Client: Which surface does this nanobody cover on its target, a filamentous hemagglutinin N-terminal domain-containing protein from Proteus mirabilis?

Target: NETNHNQAEILIAPKNTKGISYNKYDAFQVNDAGVILNNKKVGAELIINEVVDGATSFLTGNIAVVGNAAHVVIANPNGIECHNCSFSNTLQETLVTGKPIIDNEELIGYRLEKAIAPTNKGYGDGKSIDHIGKIVFSNKNDRSSSHSFNKLNIISNNIKLENSFISSKG

Starting nanobody: EVQLVESGGGLVQTGDSLRLSCAASGSTASEGIMAWFRQAPGKQRELVARVTAGGTPNYADFAKVRFTISRDTAKQTVYLQMSSLRPEDTAVYYCAVLLTTRKYWGQGTQVTVSS

Consultant: A stretch of strands and loops, including the target's nonpolar Ile10, Phe58 and Pro118 and its acidic Asp53 and Glu81. Numbering is sequential along each chain, not by an antibody scheme. All structures and binding effects here, however believable, are computed rather than measured.

Client: The first step is Arg50Lys/Thr100Ile/Lys103Gly. The binder's Arg50, in CDR2, rests on target Phe58 and pairs with Glu81. In CDR3, Thr100 lies against target Ala8 and Ile10, and Lys103 pairs with Asp53. How does recognition change?

Consultant: Predicted recognition looks essentially the same, so the start remains the current lead. The binder shifts and both salt bridges disappear. Ile100 keeps a backbone hydrogen bond to target Gln29 and reaches Val35, so added nonpolar contact may offset the losses.

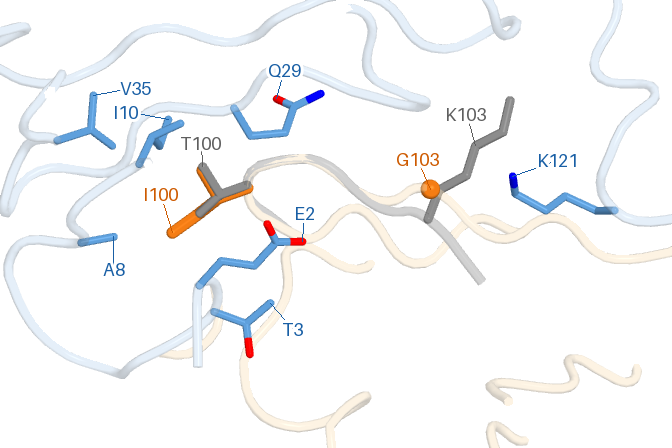
Thr100Ile and Lys103Gly with target Ala8, Ile10, Gln29 and Val35, showing old side chains in gray, new ones in orange and target residues in blue. These views use one predicted model apiece and draw its polar contacts as dashes; the text follows the consensus of the predictions, so the two can differ.

Client: What does Ser30Leu/Ala53His/Arg102Met do to affinity? Ser30 in CDR1 has no steady contact, Ala53 in CDR2 meets target His5, and Arg102 in CDR3 grazes target Asp26 and Ala27.

Consultant: It reduces predicted affinity. No reliable binding arrangement emerges, so contacts cannot explain why.

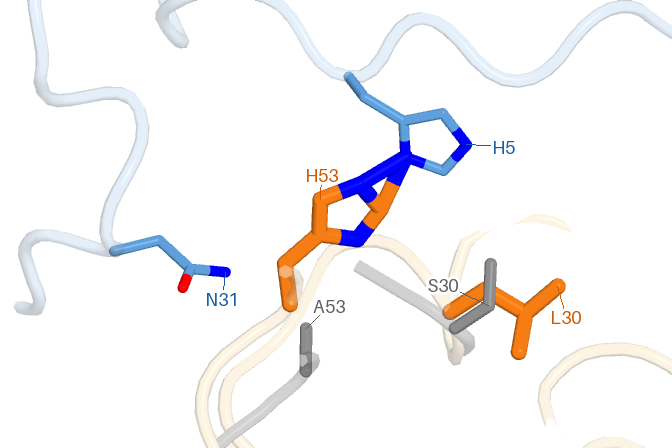
Ala53His and Ser30Leu with target His5 and Asn31.

Client: Does Arg50Lys/Thr56Val/Arg102Gly gain or lose affinity? Besides the two arginines, it replaces Thr56 in CDR2, which leans on target Lys140.

Consultant: It loses a great deal of predicted affinity, and the model cannot place it with confidence. Lys50 also appears in the neutral first step, so it is unlikely to be the whole cause.

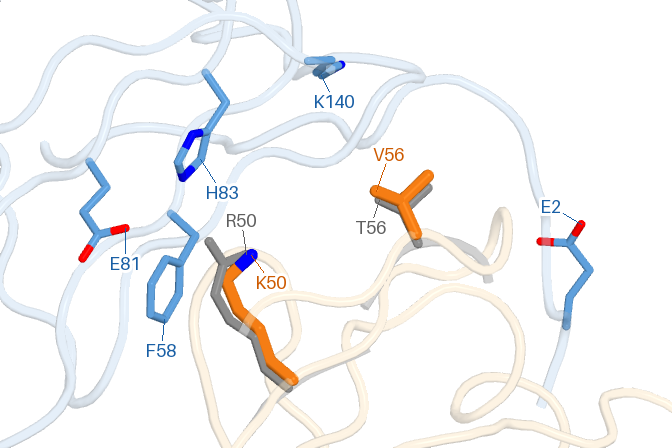
Arg50Lys and Thr56Val with target Phe58, Glu81 and Lys140.

Client: Is Ser30Arg/Leu99Ile/Thr101Glu beneficial, detrimental or neutral? Ser30 is free, while in CDR3 Leu99 brushes target Ala27 and Gln29 and Thr101 sits against Ile10 and Tyr25.

Consultant: Strongly detrimental in the prediction, with no dependable pose. A charged glutamate might suit that nonpolar patch poorly, but this step cannot isolate it.

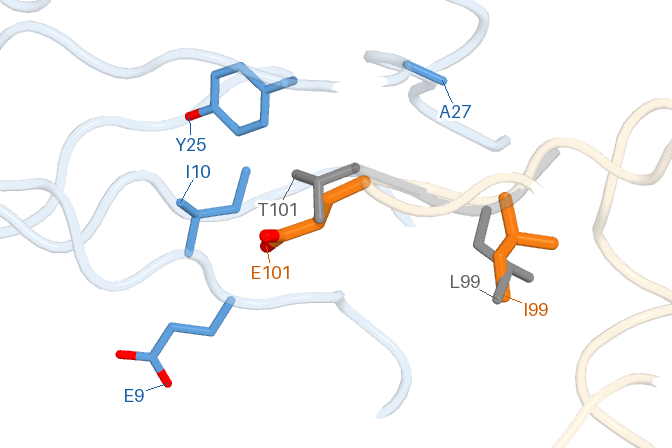
Thr101Glu and Leu99Ile with target Ile10, Tyr25 and Ala27.

Client: How does Ile33Pro/Thr101Ser/Lys103Arg affect recognition? Ile33 in CDR1 contacts target Phe58; Thr101 meets target Ile10 and Tyr25, and Lys103 meets Asp53.

Consultant: Predicted recognition suffers badly, and the placement is again uncertain. Proline could distort CDR1, and serine lacks threonine's methyl group for packing, though both explanations are guesses.

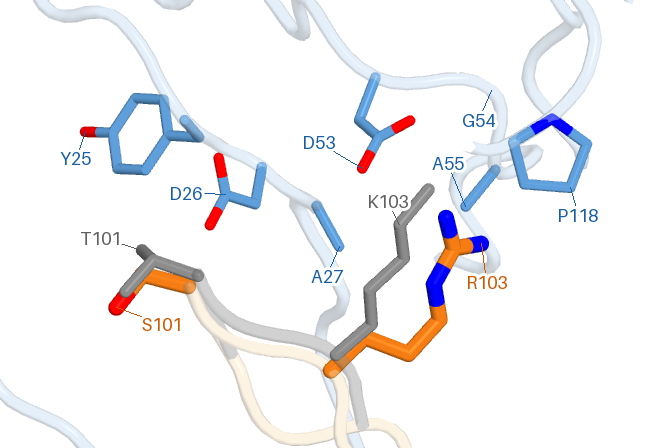
Lys103Arg and Thr101Ser with target Tyr25, Asp26 and Asp53.

Client: What does Ile33Thr/Pro57Ile/Lys103Ala do to affinity? Ile33 touches target Phe58, Pro57 in CDR2 has no lasting contact, and Lys103 holds its salt bridge to target Asp53.

Consultant: It raises predicted affinity greatly and becomes the current lead. Neither Thr33 nor Ile57 makes steady contact, and Ala103 only skims target Ala27 and Ala55. The gains lie elsewhere: framework Phe37 meets target Phe58, while Arg50 and Thr56 hydrogen-bond to target Thr60 and Asp32 respectively. Removing a proline or a long side chain may let the binder seat better.

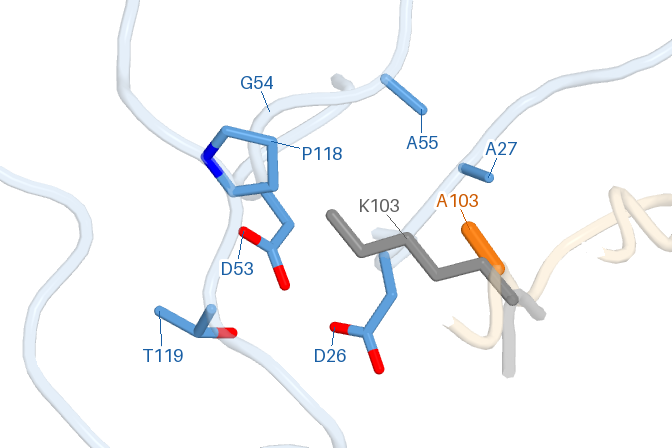
Lys103Ala with target Ala27, Asp53 and Ala55.

Client: Does Gly54Ser gain or lose affinity against that lead? This CDR2 glycine just reaches target His5.

Consultant: It loses predicted affinity. Ser54 finds no stable partner, and Arg50 loses its bond to target Thr60. The loop may need glycine's backbone freedom.

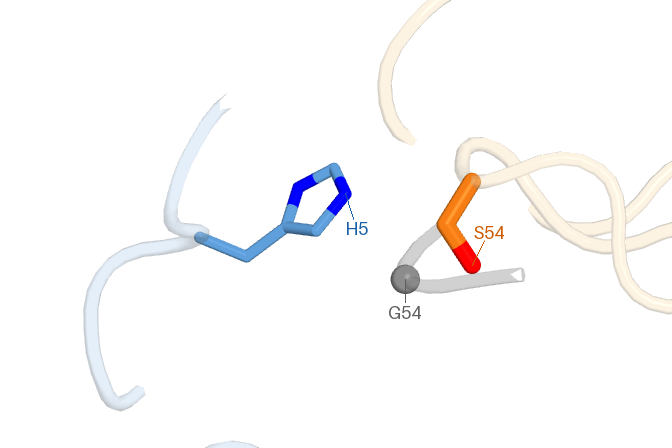
Gly54Ser with target His5.

Client: Give one label for Thr33Ile, which restores the starting residue where threonine has no steady contact.

Consultant: Beneficial, by prediction, and it becomes the current lead. Ile33 only lightly touches target Gln29, Val30, Asn31 and Phe58. However, Arg50 trades target Thr60 for the Glu81 salt bridge, Thr52 settles on Thr60, and framework Gln44 bonds to target His131. Isoleucine may help position its neighbours. The earlier gain therefore seems to come from Ile57, Ala103 or both.

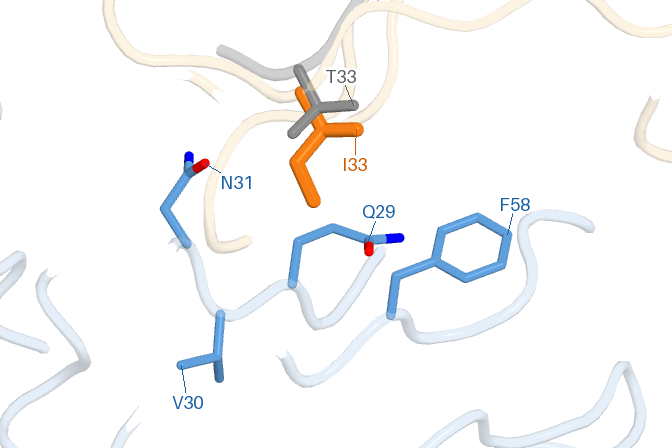
Thr33Ile with target Gln29, Val30, Asn31 and Phe58.

Client: How does recognition respond to Arg50Tyr/Thr52Arg/Thr100Gln? Arg50 engages target Phe58 and Glu81, Thr52 in CDR2 hydrogen-bonds to target Asp32 and touches Thr60, and Thr100 covers target Ala8 and Ile10.

Consultant: Predicted recognition suffers severely, and the binder shifts. Tyr50 keeps target Phe58 but has no salt bridge, Arg52 loses the Asp32 bond, and Gln100 leaves Ala8 and Ile10 for Val35. Backbone bonds from the binder's Glu31 and Ala53 to target Asn31 also go. Any of these mutations could contribute.

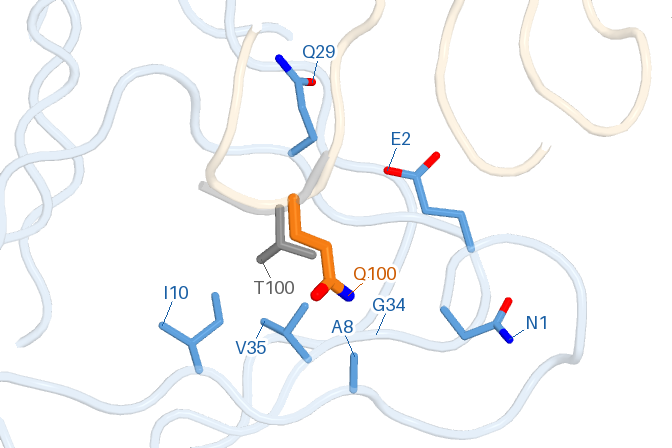
Thr100Gln with target Ala8, Ile10, Gln29 and Val35.

Client: What does Thr52His alone do to affinity, given that threonine's contacts with target Asp32 and Thr60?

Consultant: It sharply reduces predicted affinity. His52 scarcely reaches target Thr60, the pose moves, and the binder's Glu31, Ala53 and Gly54 lose their backbone bonds to target Asn31 and Asp32. The ring is probably too bulky to let these loops meet closely.

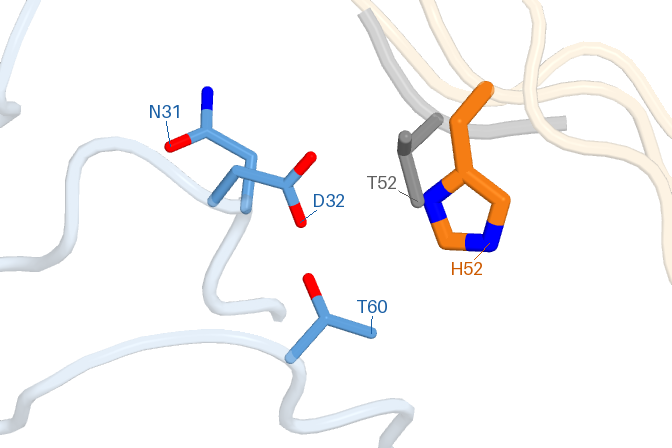
Thr52His with target Asn31, Asp32 and Thr60.

Client: Does Glu31Asp/Ala53Ser/Thr100Pro gain or lose affinity? Glu31 in CDR1 and Ala53 bond to target Asn31 through their backbones, and Thr100 contacts target Ala8, Ile10 and Gln29.

Consultant: Neither; predicted affinity is conserved and the lead stays. The backbone bonds survive, Ser53 adds a hydrogen bond to target Asn31, and Pro100 packs much as threonine does. Contacts that rely on backbone plausibly tolerate such modest changes.

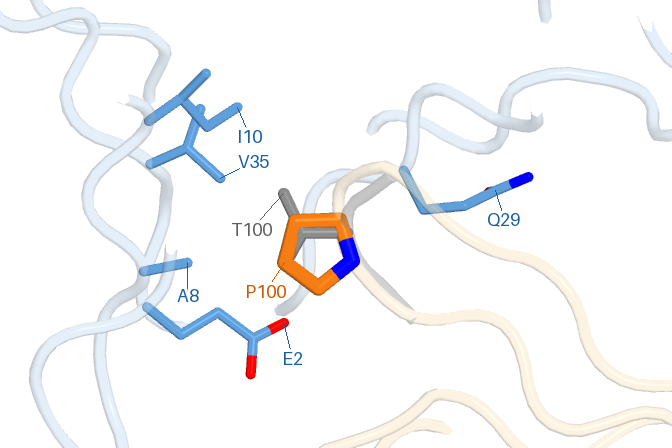
Thr100Pro with target Ala8, Ile10 and Gln29.

Client: Which label fits Ile33Phe/Gly55Ala/Leu98Phe? Ile33 lightly touches target Phe58 and the loop around Val30, Gly55 in CDR2 grazes target Asp32, and Leu98 in CDR3 presses on target Gln29 and Phe58.

Consultant: Detrimental, as modelled. Both phenylalanines make broader contact, but Ala55 has no steady partner, Gly54 loses its bond to target Asp32, and Thr56 leaves target Thr60. The extra bulk or the lost glycine may displace CDR2.

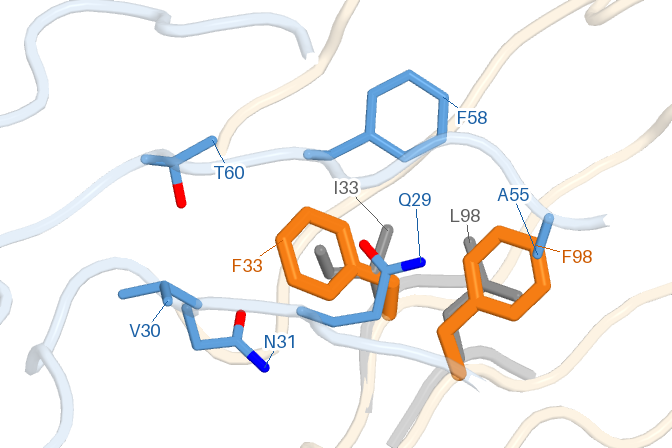
Ile33Phe and Leu98Phe with target Gln29, Ala55, Phe58 and Thr60.

Client: What is the effect of Gly55Leu/Ile57Pro/Ala103Lys on recognition? Gly55 is beside target Asp32, Ile57 has no steady contact, and Ala103 skims target Ala27 and Ala55.

Consultant: Predicted recognition suffers greatly. Lys103 regains the salt bridge to target Asp53, but Leu55 and Pro57 find no partners, Thr56 loses target Asp32 and Thr60, and Gln44 loses its bond to target His131. Undoing the lead's two mutations probably matters, though Leu55 may contribute.

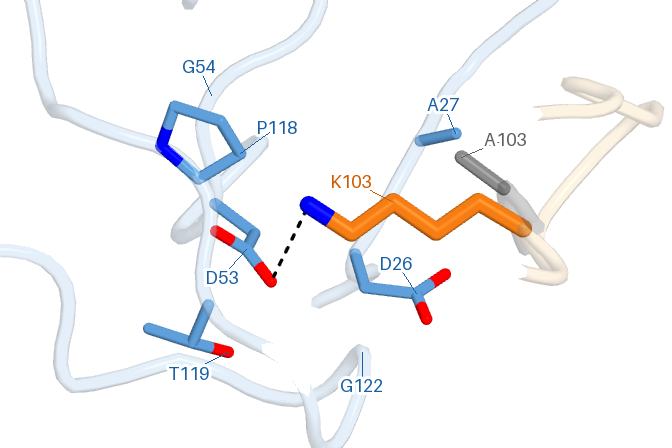
Ala103Lys with target Asp26, Ala27 and Asp53.

Client: What does Gly54Asp do to affinity? In this lead, the glycine's backbone bonds to target Asp32.

Consultant: It reduces predicted affinity steeply. Asp54 sits near the like charge of target Asp32, the binder shifts, and both the Thr52 bond to Asp32 and the Arg50 bridge to target Glu81 break. Since neutral serine also fares worse here, repulsion probably compounds the cost of losing glycine.

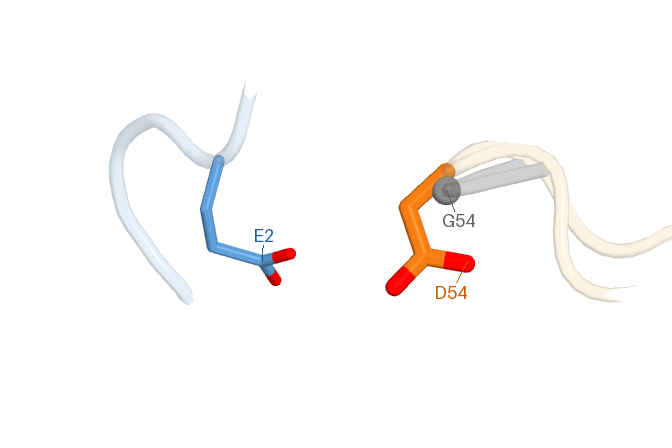
Gly54Asp with target Glu2, the old binder laid onto the new pose.

Client: Does Thr52Phe/Asn58Leu/Arg102Lys gain or lose affinity? Thr52 bonds to target Asp32, Asn58 next to CDR2's Ile57 brushes target His83, and Arg102 grazes target Asp26 and Ala27.

Consultant: It loses much of its predicted affinity. Lys102 behaves like the arginine, and Leu58 makes no steady contact. Phe52 touches target Thr60, but the backbone bonds to Asn31 and Asp32 vanish, as with histidine. That points to bulk at position 52, without clearing the other mutations.

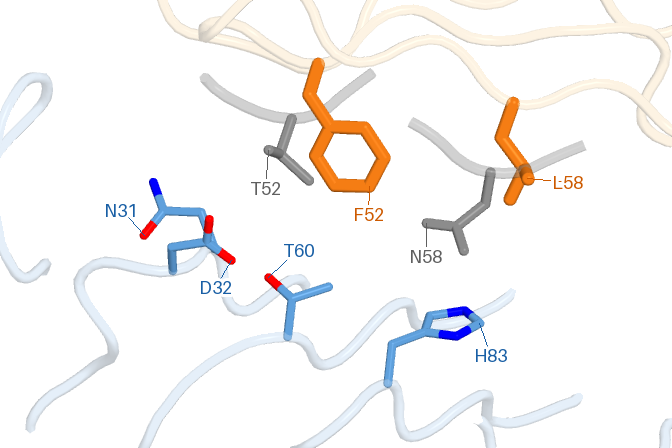
Thr52Phe and Asn58Leu with target Asn31, Asp32, Thr60 and His83.

Client: Choose a label for Arg50Ala, at the residue that spans target Phe58 and Glu81.

Consultant: Strongly detrimental in the model. Ala50 reaches neither, the pose shifts, and the binder's Gln44, Thr52 and Ala53 lose hydrogen bonds. Arginine appears to anchor the interface, its long stem against the ring and its charge beside the acid.

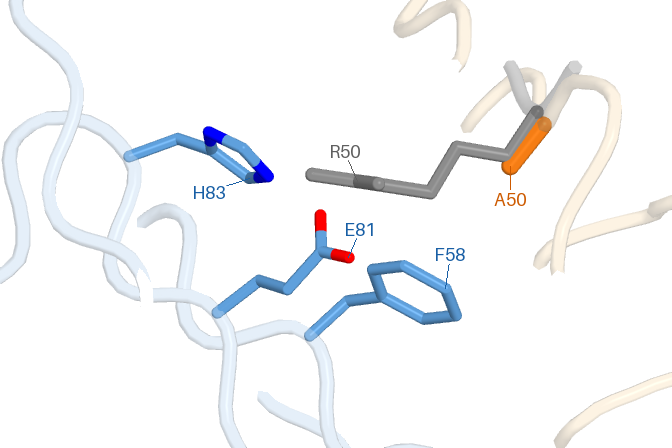
Arg50Ala with target Phe58, Glu81 and His83.

Client: How does Ile33Thr/Ile57Pro/Ala103Arg affect recognition? Ile33 and Ala103 touch the target only lightly, and Ile57 has no steady contact.

Consultant: Predicted recognition suffers heavily. Thr33 and Pro57 lack partners, while Arg103 packs against target Ala27 and Ala55, pairs with Asp53 and bonds to the Thr119 backbone. Yet Arg50 loses target Glu81, and Thr52 loses target Asp32 and Thr60. Thr33 is already known to be unfavorable in these predictions, and Pro57 or Arg103 may further unseat CDR2.

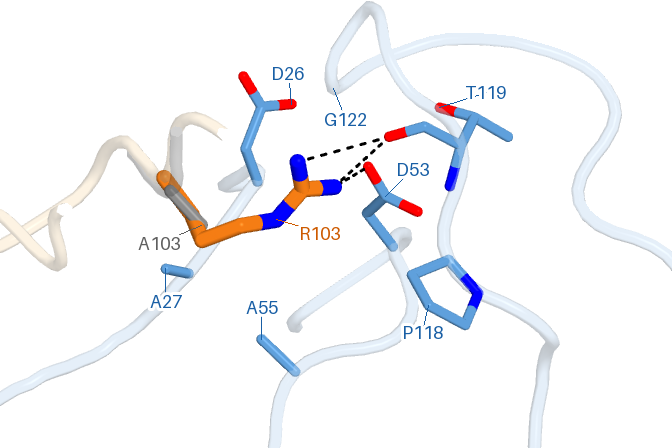
Ala103Arg with target Ala27, Asp53, Ala55 and Thr119.

Client: Which design comes out best overall?

Consultant: The lead from Thr33Ile, which differs from the start only by Pro57Ile/Lys103Ala. It is predicted to bind far better, with a confidently modelled interface.

Final nanobody: EVQLVESGGGLVQTGDSLRLSCAASGSTASEGIMAWFRQAPGKQRELVARVTAGGTINYADFAKVRFTISRDTAKQTVYLQMSSLRPEDTAVYYCAVLLTTRAYWGQGTQVTVSS

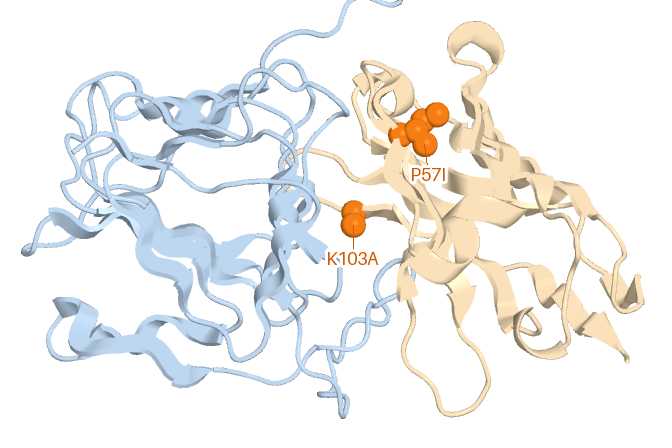
The whole final complex, with the target pale blue, the binder pale orange and side chains that differ from the start as orange spheres.

Client: So what does this target want from a binder?

Consultant: The predictions favor surrounding target Phe58 with the binder's nonpolar Phe37, Leu47 and Leu98, with Ile33 nearby and Arg50 reaching on to target Glu81. They favor a compact CDR2, with small, polar Thr52, flexible Gly54 and Thr56 all bonding to target Asp32, and backbone bonds to Asn31 beside it.

In CDR3, Thr100 and Thr101 cover the target's Ile10 patch and make backbone bonds to its neighbouring loop; position 100 also appears to accept isoleucine or proline. Framework Gln44 meets target His131, Arg45 and Trp105 meet Pro118 and Asn120, and Asp61 pairs with Lys160.

The predictions favor Ile57 with a small Ala103, though their contributions are never separated. They disfavor bulk at 52, replacing Gly54, especially with an acid, and trimming Arg50 to alanine. Added contacts, including a salt bridge to target Asp53, do not appear worthwhile when CDR2 loses its hold.